# Side-chain choices in a minibinder against ribosomal protein bS6

The starting design is a 92-residue minibinder modelled against bS6, a protein of the bacterial small ribosomal subunit. Its first helix lies across the target's β-strands, while its second helix and the connecting loop meet a neighbouring target loop.

Target sequence: MTQQPYYETMYILRPDIPEEEVESHVTKYRDILTEAGAEVLDNQMRGKRRLAYPIAKHKEGIYVQLSHNGDGQQVGVIEKAMRLSEDVIRYLTVKQEGPLPAPRVAPGTEAPAEPEAAAPA

Starting design: SRAEQRQVLRYLLFDVSIGLRVPPSRWREAPRMVSDYIERYLRENARVLQAGGHPVDVGRLRRLIRRVREARSYREYLRRLRELVRFLRASQ

Co-folded model of the target and the binder:
């Protein structure tokens, strides 16, 4: 019953990079996790969102959510790669208790997920 | 749904955590800017947070956001923001 904890890294890319570069980052960080022996559980582009506070003069950023499990060593590796990138303006990894998320069909191809359903009043 | 609640909470947690990185030189605007953003997002998603079998205590969440807004020093801002982070983590 008890599952090992999993990790959820959310990172923000600067909003003015080309879509190809966004996809390049998504692929790069997934590959880094796999090479470090981790399993990628979910990898979703959440779309461009306003920031709660401007970072490096950007008022918005492209949010990407990356869920992974492993022995924890992969967290340092992925965060170091994100720290070195000029396009990642913020990242955060949170340890989650589970249950593990179900795999998504096509990471990186989903339309921006709007967290609010404003259409219905 | 619980999945929608968890996603709303994850965005809140991440965005609040960004507020912890505001430098001291810019703290004066942060309590208002961060709290206004979080409060707007909360207002838009309160129904999702309160629905279902695991309703989030939105009243307490709103009070925690208000405490951040009313911080009168950088140190107090960070402390109150960390309390909000802790609440959001516990609500996951």
């Amino acid at each position: 019953m008890t599952q090992q904890p999993y990790y959820e890294t959310m990172y923000i890319l600067r909003p003015d990079i080309p879509e190809e570069e966004v996809e390049s980052h998504v692929t790069k960080y997934r590959d880094i996790l796999t090479e470090a022996g981790a399993e990628v559980l979910d990898n979703q582009m959440r779309g461009k969102r306003r920031l709660a506070y401007p970072i490096a003069k950007h008022k918005e950023g492209i949010y990407v959510q990356l869920s992974h499990n492993g022995d924890g060593q992969q967290v340092g590796v992925i965060e170091k790669a994100m720290r070195l990138s000029e396009d990642v303006i913020r990242y955060l990894t949170v340890k989650q208790e589970g249950p593990l998320p179900a795999p998504r069909v096509a990471p990186g191809t989903e339309a921006p997920a709007e967290p609010e359903a404003a259409a219905p009043a | 749904s619980r999945a929608e609640q968890r996603q709303v909470l994850r965005y809140l947690l991440f965005d609040v955590s960004i507020g912890l990185r505001v430098p001291p030189s810019r703290w004066r605007e942060a309590p208002r800017m961060v709290s206004d953003y979080i409060e707007r997002y909360l207002r838009e998603n309160a129904r999702v947070l309160q629905a279902g079998g695991h309703p989030v205590d939105v009243g307490r969440l709103r009070r925690l956001i208000r405490r951040v807004r009313e911080a009168r020093s950088y140190r107090e801002y960070l402390r109150r923001l960390r309390e909000l982070v802790r609440f959001l983590r516990a609500s996951q």

On helix 1, binder Phe14 rests against target Met10, Ile12, Tyr63 and Leu92, and binder Gln7 hydrogen-bonds to target Arg46 and Gln65. Binder Val22, Ala30 and Met33 gather around Tyr53 in the target loop. All structures and mutation effects described here are computed predictions, not measurements.

Each variant is made from, and compared with, the parent sequence, meaning the best design up to that point.

## 1. p.Asp15Ser

The p.Asp15Ser mutant looks no better or worse in the prediction. On helix 1, Asp15 forms a salt bridge with target Arg49 and a hydrogen bond with target Tyr63. Serine gives these up and only grazes target Ala52, which suggests that they are dispensable. The parent sequence is retained.

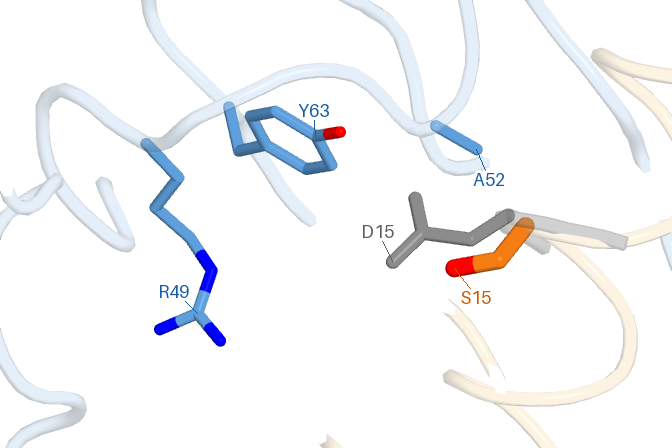
The p.Asp15Ser site, with the old side chain in gray, the new one in orange, and target Arg49, Ala52 and Tyr63 in blue. Throughout, dashed lines are the polar contacts of just the one model drawn; some don't hold up in repeat predictions, and the text doesn't count them.

## 2. p.Arg21Leu

The computed outcome of p.Arg21Leu is a complex of about the same stability. Arg21, on helix 1, lies against target Arg90, bringing like charges together. Leucine removes that pairing but scarcely reaches target Tyr53 and Leu92, and binder Arg26 loses its hydrogen bond to Tyr53. The effects may cancel, and arginine stays.

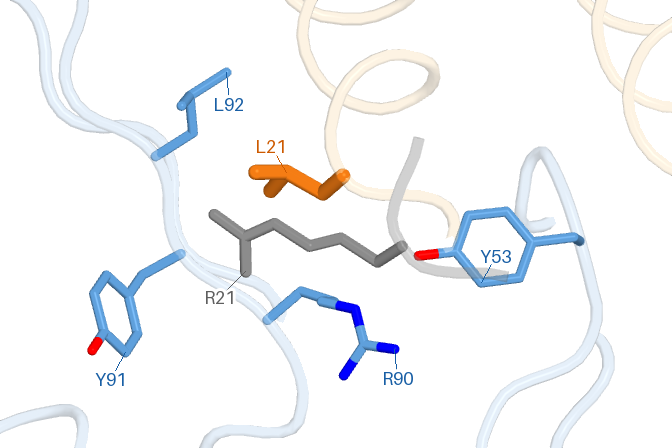
The p.Arg21Leu site with target Tyr53, Arg90, Tyr91 and Leu92.

## 3. p.Tyr37His

With p.Tyr37His, predicted binding goes up. Tyr37, on helix 2, hydrogen-bonds to target Arg49 and the Arg50 backbone while lying along Arg50, Leu51 and Ala52. Histidine keeps only the packing against Arg50 and Ala52, but binder Ile18 now reaches target Ala52 and Tyr53. The smaller ring may let the binder settle more closely against this loop. This variant becomes the parent sequence.

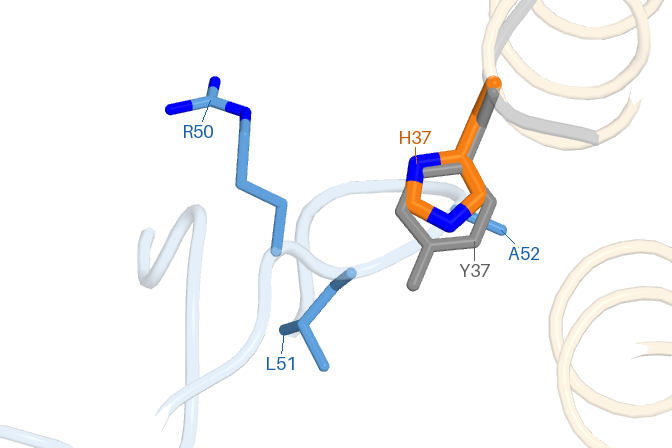
The p.Tyr37His site with target Arg50, Leu51 and Ala52, the old binder overlaid on the new pose.

## 4. p.His37Phe

Applied to this binder, p.His37Phe is predicted to be neutral for binding. Phenylalanine adds target Leu51 to the contacts with Arg50 and Ala52, while binder Ile18 loses target Ala52. Since phenylalanine matches histidine, tyrosine's drawback may lie in its hydroxyl more than its ring. His37 is kept.

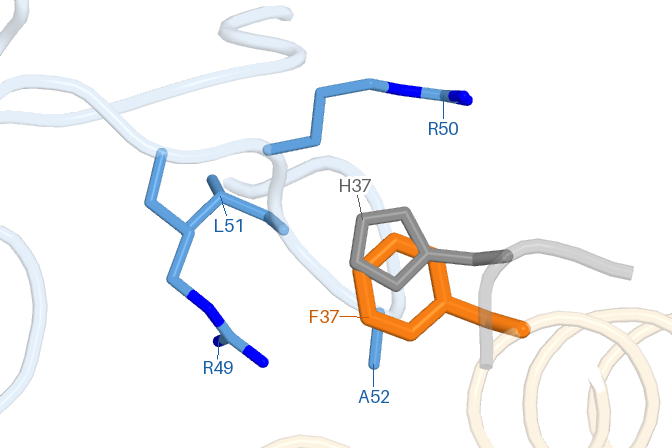
The p.His37Phe site with target Arg49, Arg50, Leu51 and Ala52.

## 5. p.Tyr11Phe

Once p.Tyr11Phe is made, the modelled interaction is weakened. Binder Tyr11, on helix 1, sits against target Met10 and Arg49, and phenylalanine touches these plus Arg46 and Tyr63. The contacts do not explain the loss, although a polar group may be preferable beside the target's arginines. Tyrosine remains.

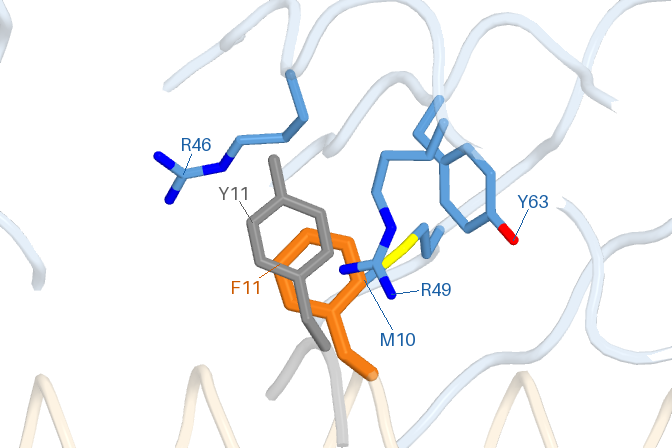
The p.Tyr11Phe site with target Met10, Arg46, Arg49 and Tyr63.

## 6. p.Tyr41Trp

The p.Tyr41Trp mutant looks like a step backward in the model. Tyr41, on helix 2, only brushes target Arg49, whereas tryptophan packs against it. However, binder Ile18 loses target Ala52 and binder Val34 loses target Tyr53, so the larger ring may disturb the fit along the loop. The mutation is dropped.

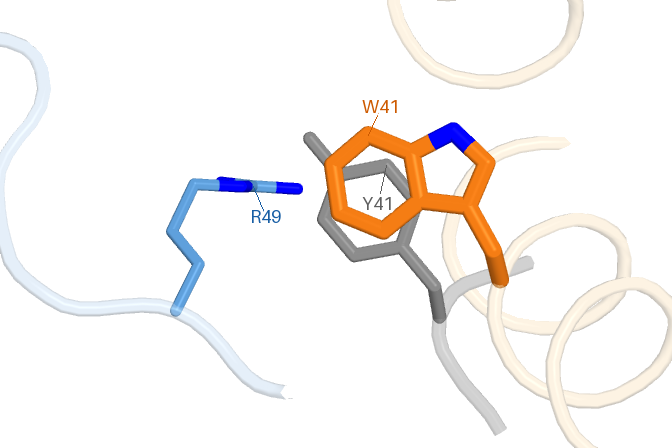
The p.Tyr41Trp site with target Arg49.

## 7. p.Arg10Met

The predicted outcome of p.Arg10Met is a more stable complex. Arg10, on helix 1, forms a salt bridge with target Glu8. Methionine still lies against Glu8 and also reaches target Met10 and Val94, although binder Ile18 loses target Ala52. Covering this nonpolar part of the strands appears to be worth more than the charge pair. The mutation is carried forward alongside His37.

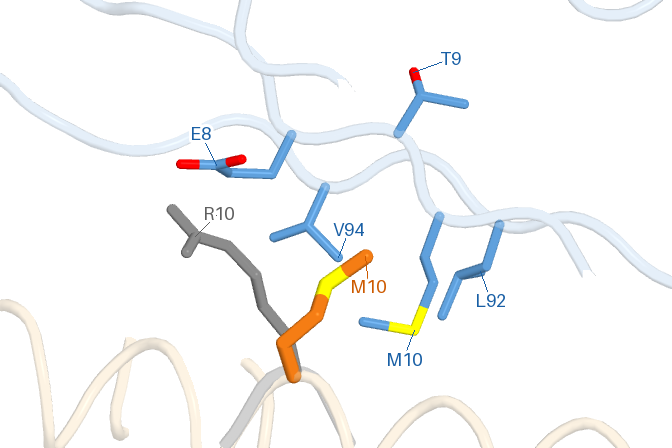
The p.Arg10Met site with target Glu8, Thr9, Met10, Leu92 and Val94, the old binder overlaid on the new pose.

## 8. p.Ser1Asn

With p.Ser1Asn, computed binding stays put. Neither serine nor asparagine makes a lasting target contact from the binder's amino terminus, so little effect is to be expected. The parent sequence is unchanged.

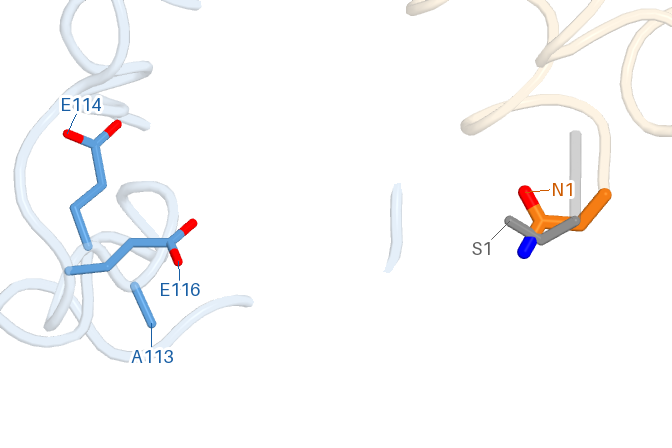
The p.Ser1Asn site with target Ala113, Glu114 and Glu116.

## 9. p.Phe14Tyr

In this binder, p.Phe14Tyr is predicted to be detrimental to binding. Phe14 occupies a largely hydrophobic patch formed by target Met10, Ile12, Tyr63, Arg90, Tyr91 and Leu92. Tyrosine keeps these contacts and adds hydrogen bonds to the backbone of Met10, Arg90 and Tyr91. Those bonds may not repay the cost of fitting in a hydroxyl and stripping it of water. The variant is set aside.

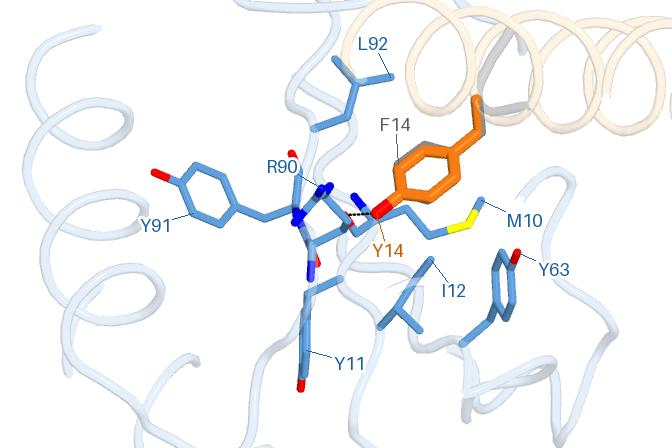
The p.Phe14Tyr site with target Met10, Ile12, Tyr63, Arg90, Tyr91 and Leu92, the old binder overlaid on the new pose.

## 10. p.Asp15Ile

Once p.Asp15Ile is made, the predicted interaction is severely undermined. In the current parent sequence, Asp15 rests against target Ala52, which isoleucine hardly touches. The pose shifts: binder Gln7 stops packing against target Arg46, and target Tyr53 loses both its contact with binder Ile18 and its hydrogen bond with binder Glu29. A branched hydrophobic side chain seems to fit poorly here, and aspartate is kept.

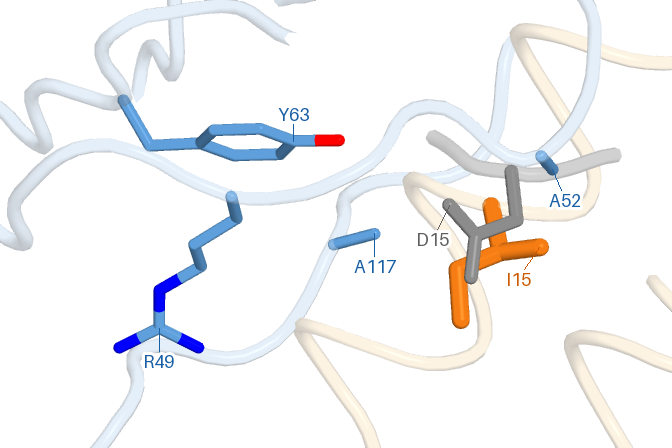
The p.Asp15Ile site with target Arg49, Ala52 and Tyr63.

## 11. p.Phe14Met

The p.Phe14Met mutant looks like an improvement in the prediction. Methionine gives up target Tyr63 but retains Met10, Ile12, Arg90, Tyr91 and Leu92. Elsewhere on helix 1, binder Arg6 gains a hydrogen bond to target Gln96, and binder Met10 reaches target Thr9. A flexible nonpolar chain may follow this surface better than a rigid ring does. Met14 joins the parent sequence.

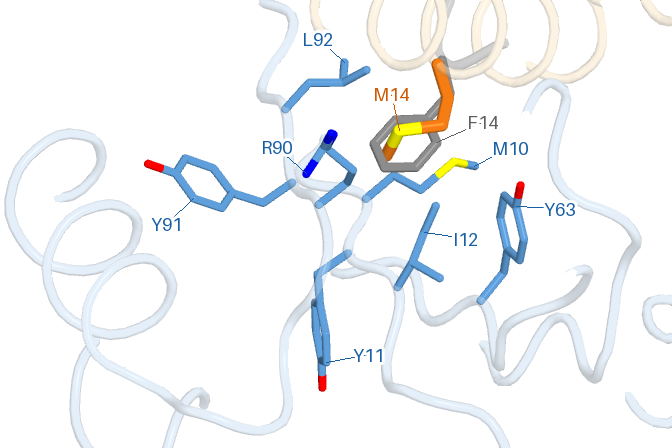
The p.Phe14Met site with target Met10, Ile12, Tyr63, Arg90, Tyr91 and Leu92.

## 12. p.Asp15Leu

The computed outcome of p.Asp15Leu is a greatly destabilized complex. Leucine contacts target Ala52 as aspartate does, and binder Ser17 even gains a hydrogen bond to target Arg90, so the contacts leave the drop unexplained. Taken with serine and isoleucine, the result suggests that position 15 needs a small or polar residue. Aspartate stays.

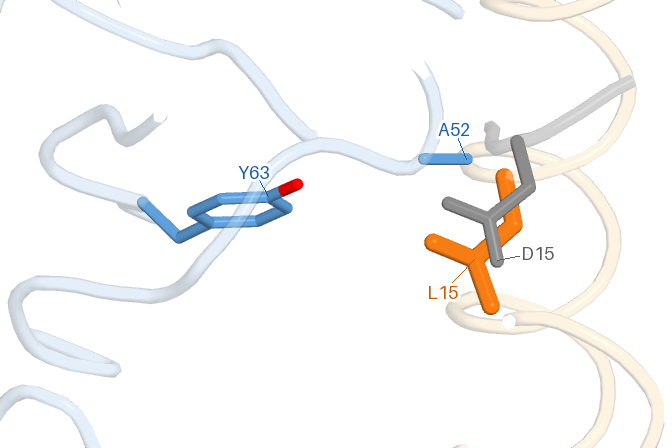
The p.Asp15Leu site with target Ala52 and Tyr63.

## 13. p.Arg21Gly

With p.Arg21Gly, predicted binding holds steady. Glycine removes the like-charge pairing with target Arg90 along with nearly all contact there, while binder Ile18 regains target Ala52. As with leucine, the arginine appears to be replaceable, but without a clear gain the mutation is not adopted.

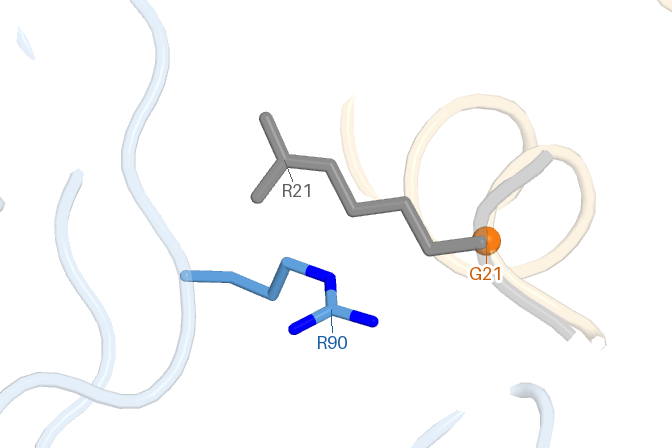
The p.Arg21Gly site with target Arg90.

## 14. p.Arg26Glu

Applied to the parent sequence, p.Arg26Glu is predicted to be neutral for binding. Arg26, in the binder's connecting loop, only skims target Tyr53, whereas glutamate hydrogen-bonds to it through both backbone and side chain. Such bonds may simply replace bonds to water. Arg26 is retained.

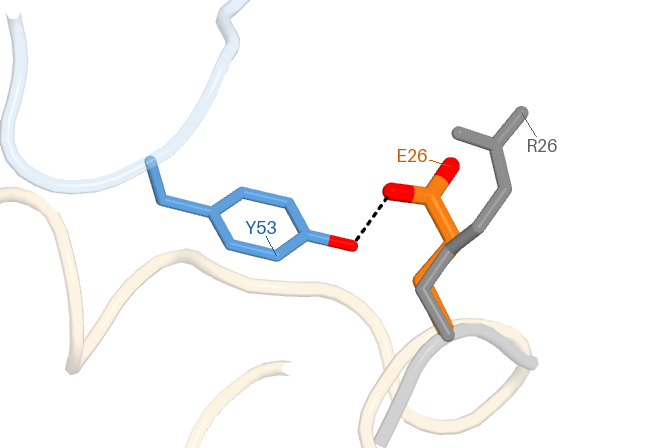
The p.Arg26Glu site with target Tyr53.

## 15. p.His37Phe

Once p.His37Phe is made, now with both new methionines present, the modelled interaction is preserved. Phenylalanine again adds target Leu51 to Arg50 and Ala52, and binder Arg89 gains a hydrogen bond to the backbone of target Thr93. The two rings still seem interchangeable, and histidine remains.

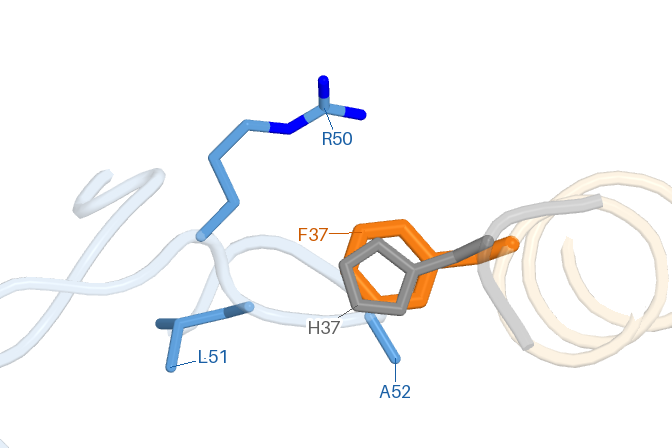
The p.His37Phe site with target Arg50, Leu51 and Ala52.

## 16. p.Tyr11Asp

The p.Tyr11Asp mutant looks like an even trade in the model. Aspartate exchanges tyrosine's packing against target Met10, Arg46, Arg49 and Tyr63 for a salt bridge with Arg46. Binder Gln7 loses its hydrogen bond to that arginine, while binder Ile18 gains target Ala52. Given the poorer result with phenylalanine in an earlier parent sequence, polarity may matter more here than an aromatic ring. Tyrosine is kept.

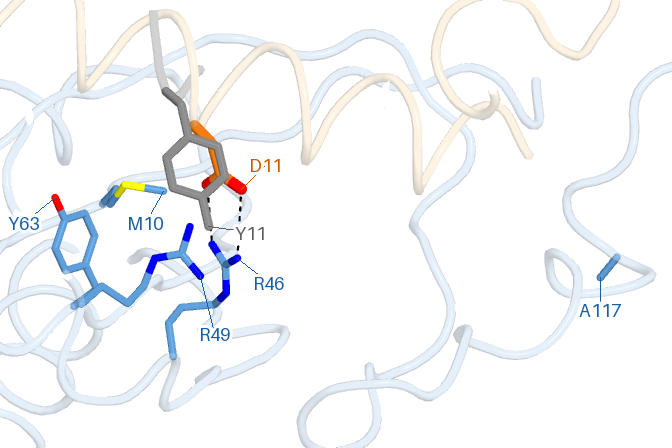
The p.Tyr11Asp site with target Met10, Arg46, Arg49 and Tyr63.

## The resulting design and what bS6 favors

The best design is variant 11, which carries p.Arg10Met/p.Phe14Met/p.Tyr37His. It ranks far above the starting design, and its interface is predicted with confidence.

Final design: SRAEQRQVLMYLLMDVSIGLRVPPSRWREAPRMVSDHIERYLRENARVLQAGGHPVDVGRLRRLIRRVREARSYREYLRRLRELVRFLRASQ

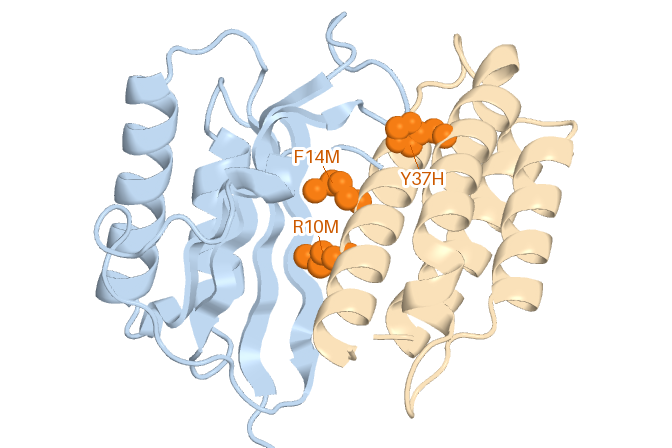
The whole final complex, with the target in pale blue, the binder in pale orange, and the side chains that differ from the start as orange spheres.

The predictions favor flexible nonpolar side chains at binder positions 10 and 14, where methionines cover target Met10, Ile12, Leu92 and Val94. Binder Arg6 and Gln7 add hydrogen bonds nearby, while binder Ile18, Val22, Ala30, Met33 and Val34 surround target Tyr53, although no variant tests these positions. Near the target's stretch from Arg46 to Ala52, the favored binder residues are histidine or phenylalanine at 37, a side chain with a polar group at 11, and a small polar residue at 15. Positions 1, 21 and 26 tolerate the replacements tried.

The predictions argue most strongly against leucine or isoleucine at 15. They also disfavor tyrosine at 14 or 37, phenylalanine at 11 and tryptophan at 41, even though each offers extra local contacts. On this target, they reward a comfortable nonpolar fit more than added hydrogen bonds or salt bridges.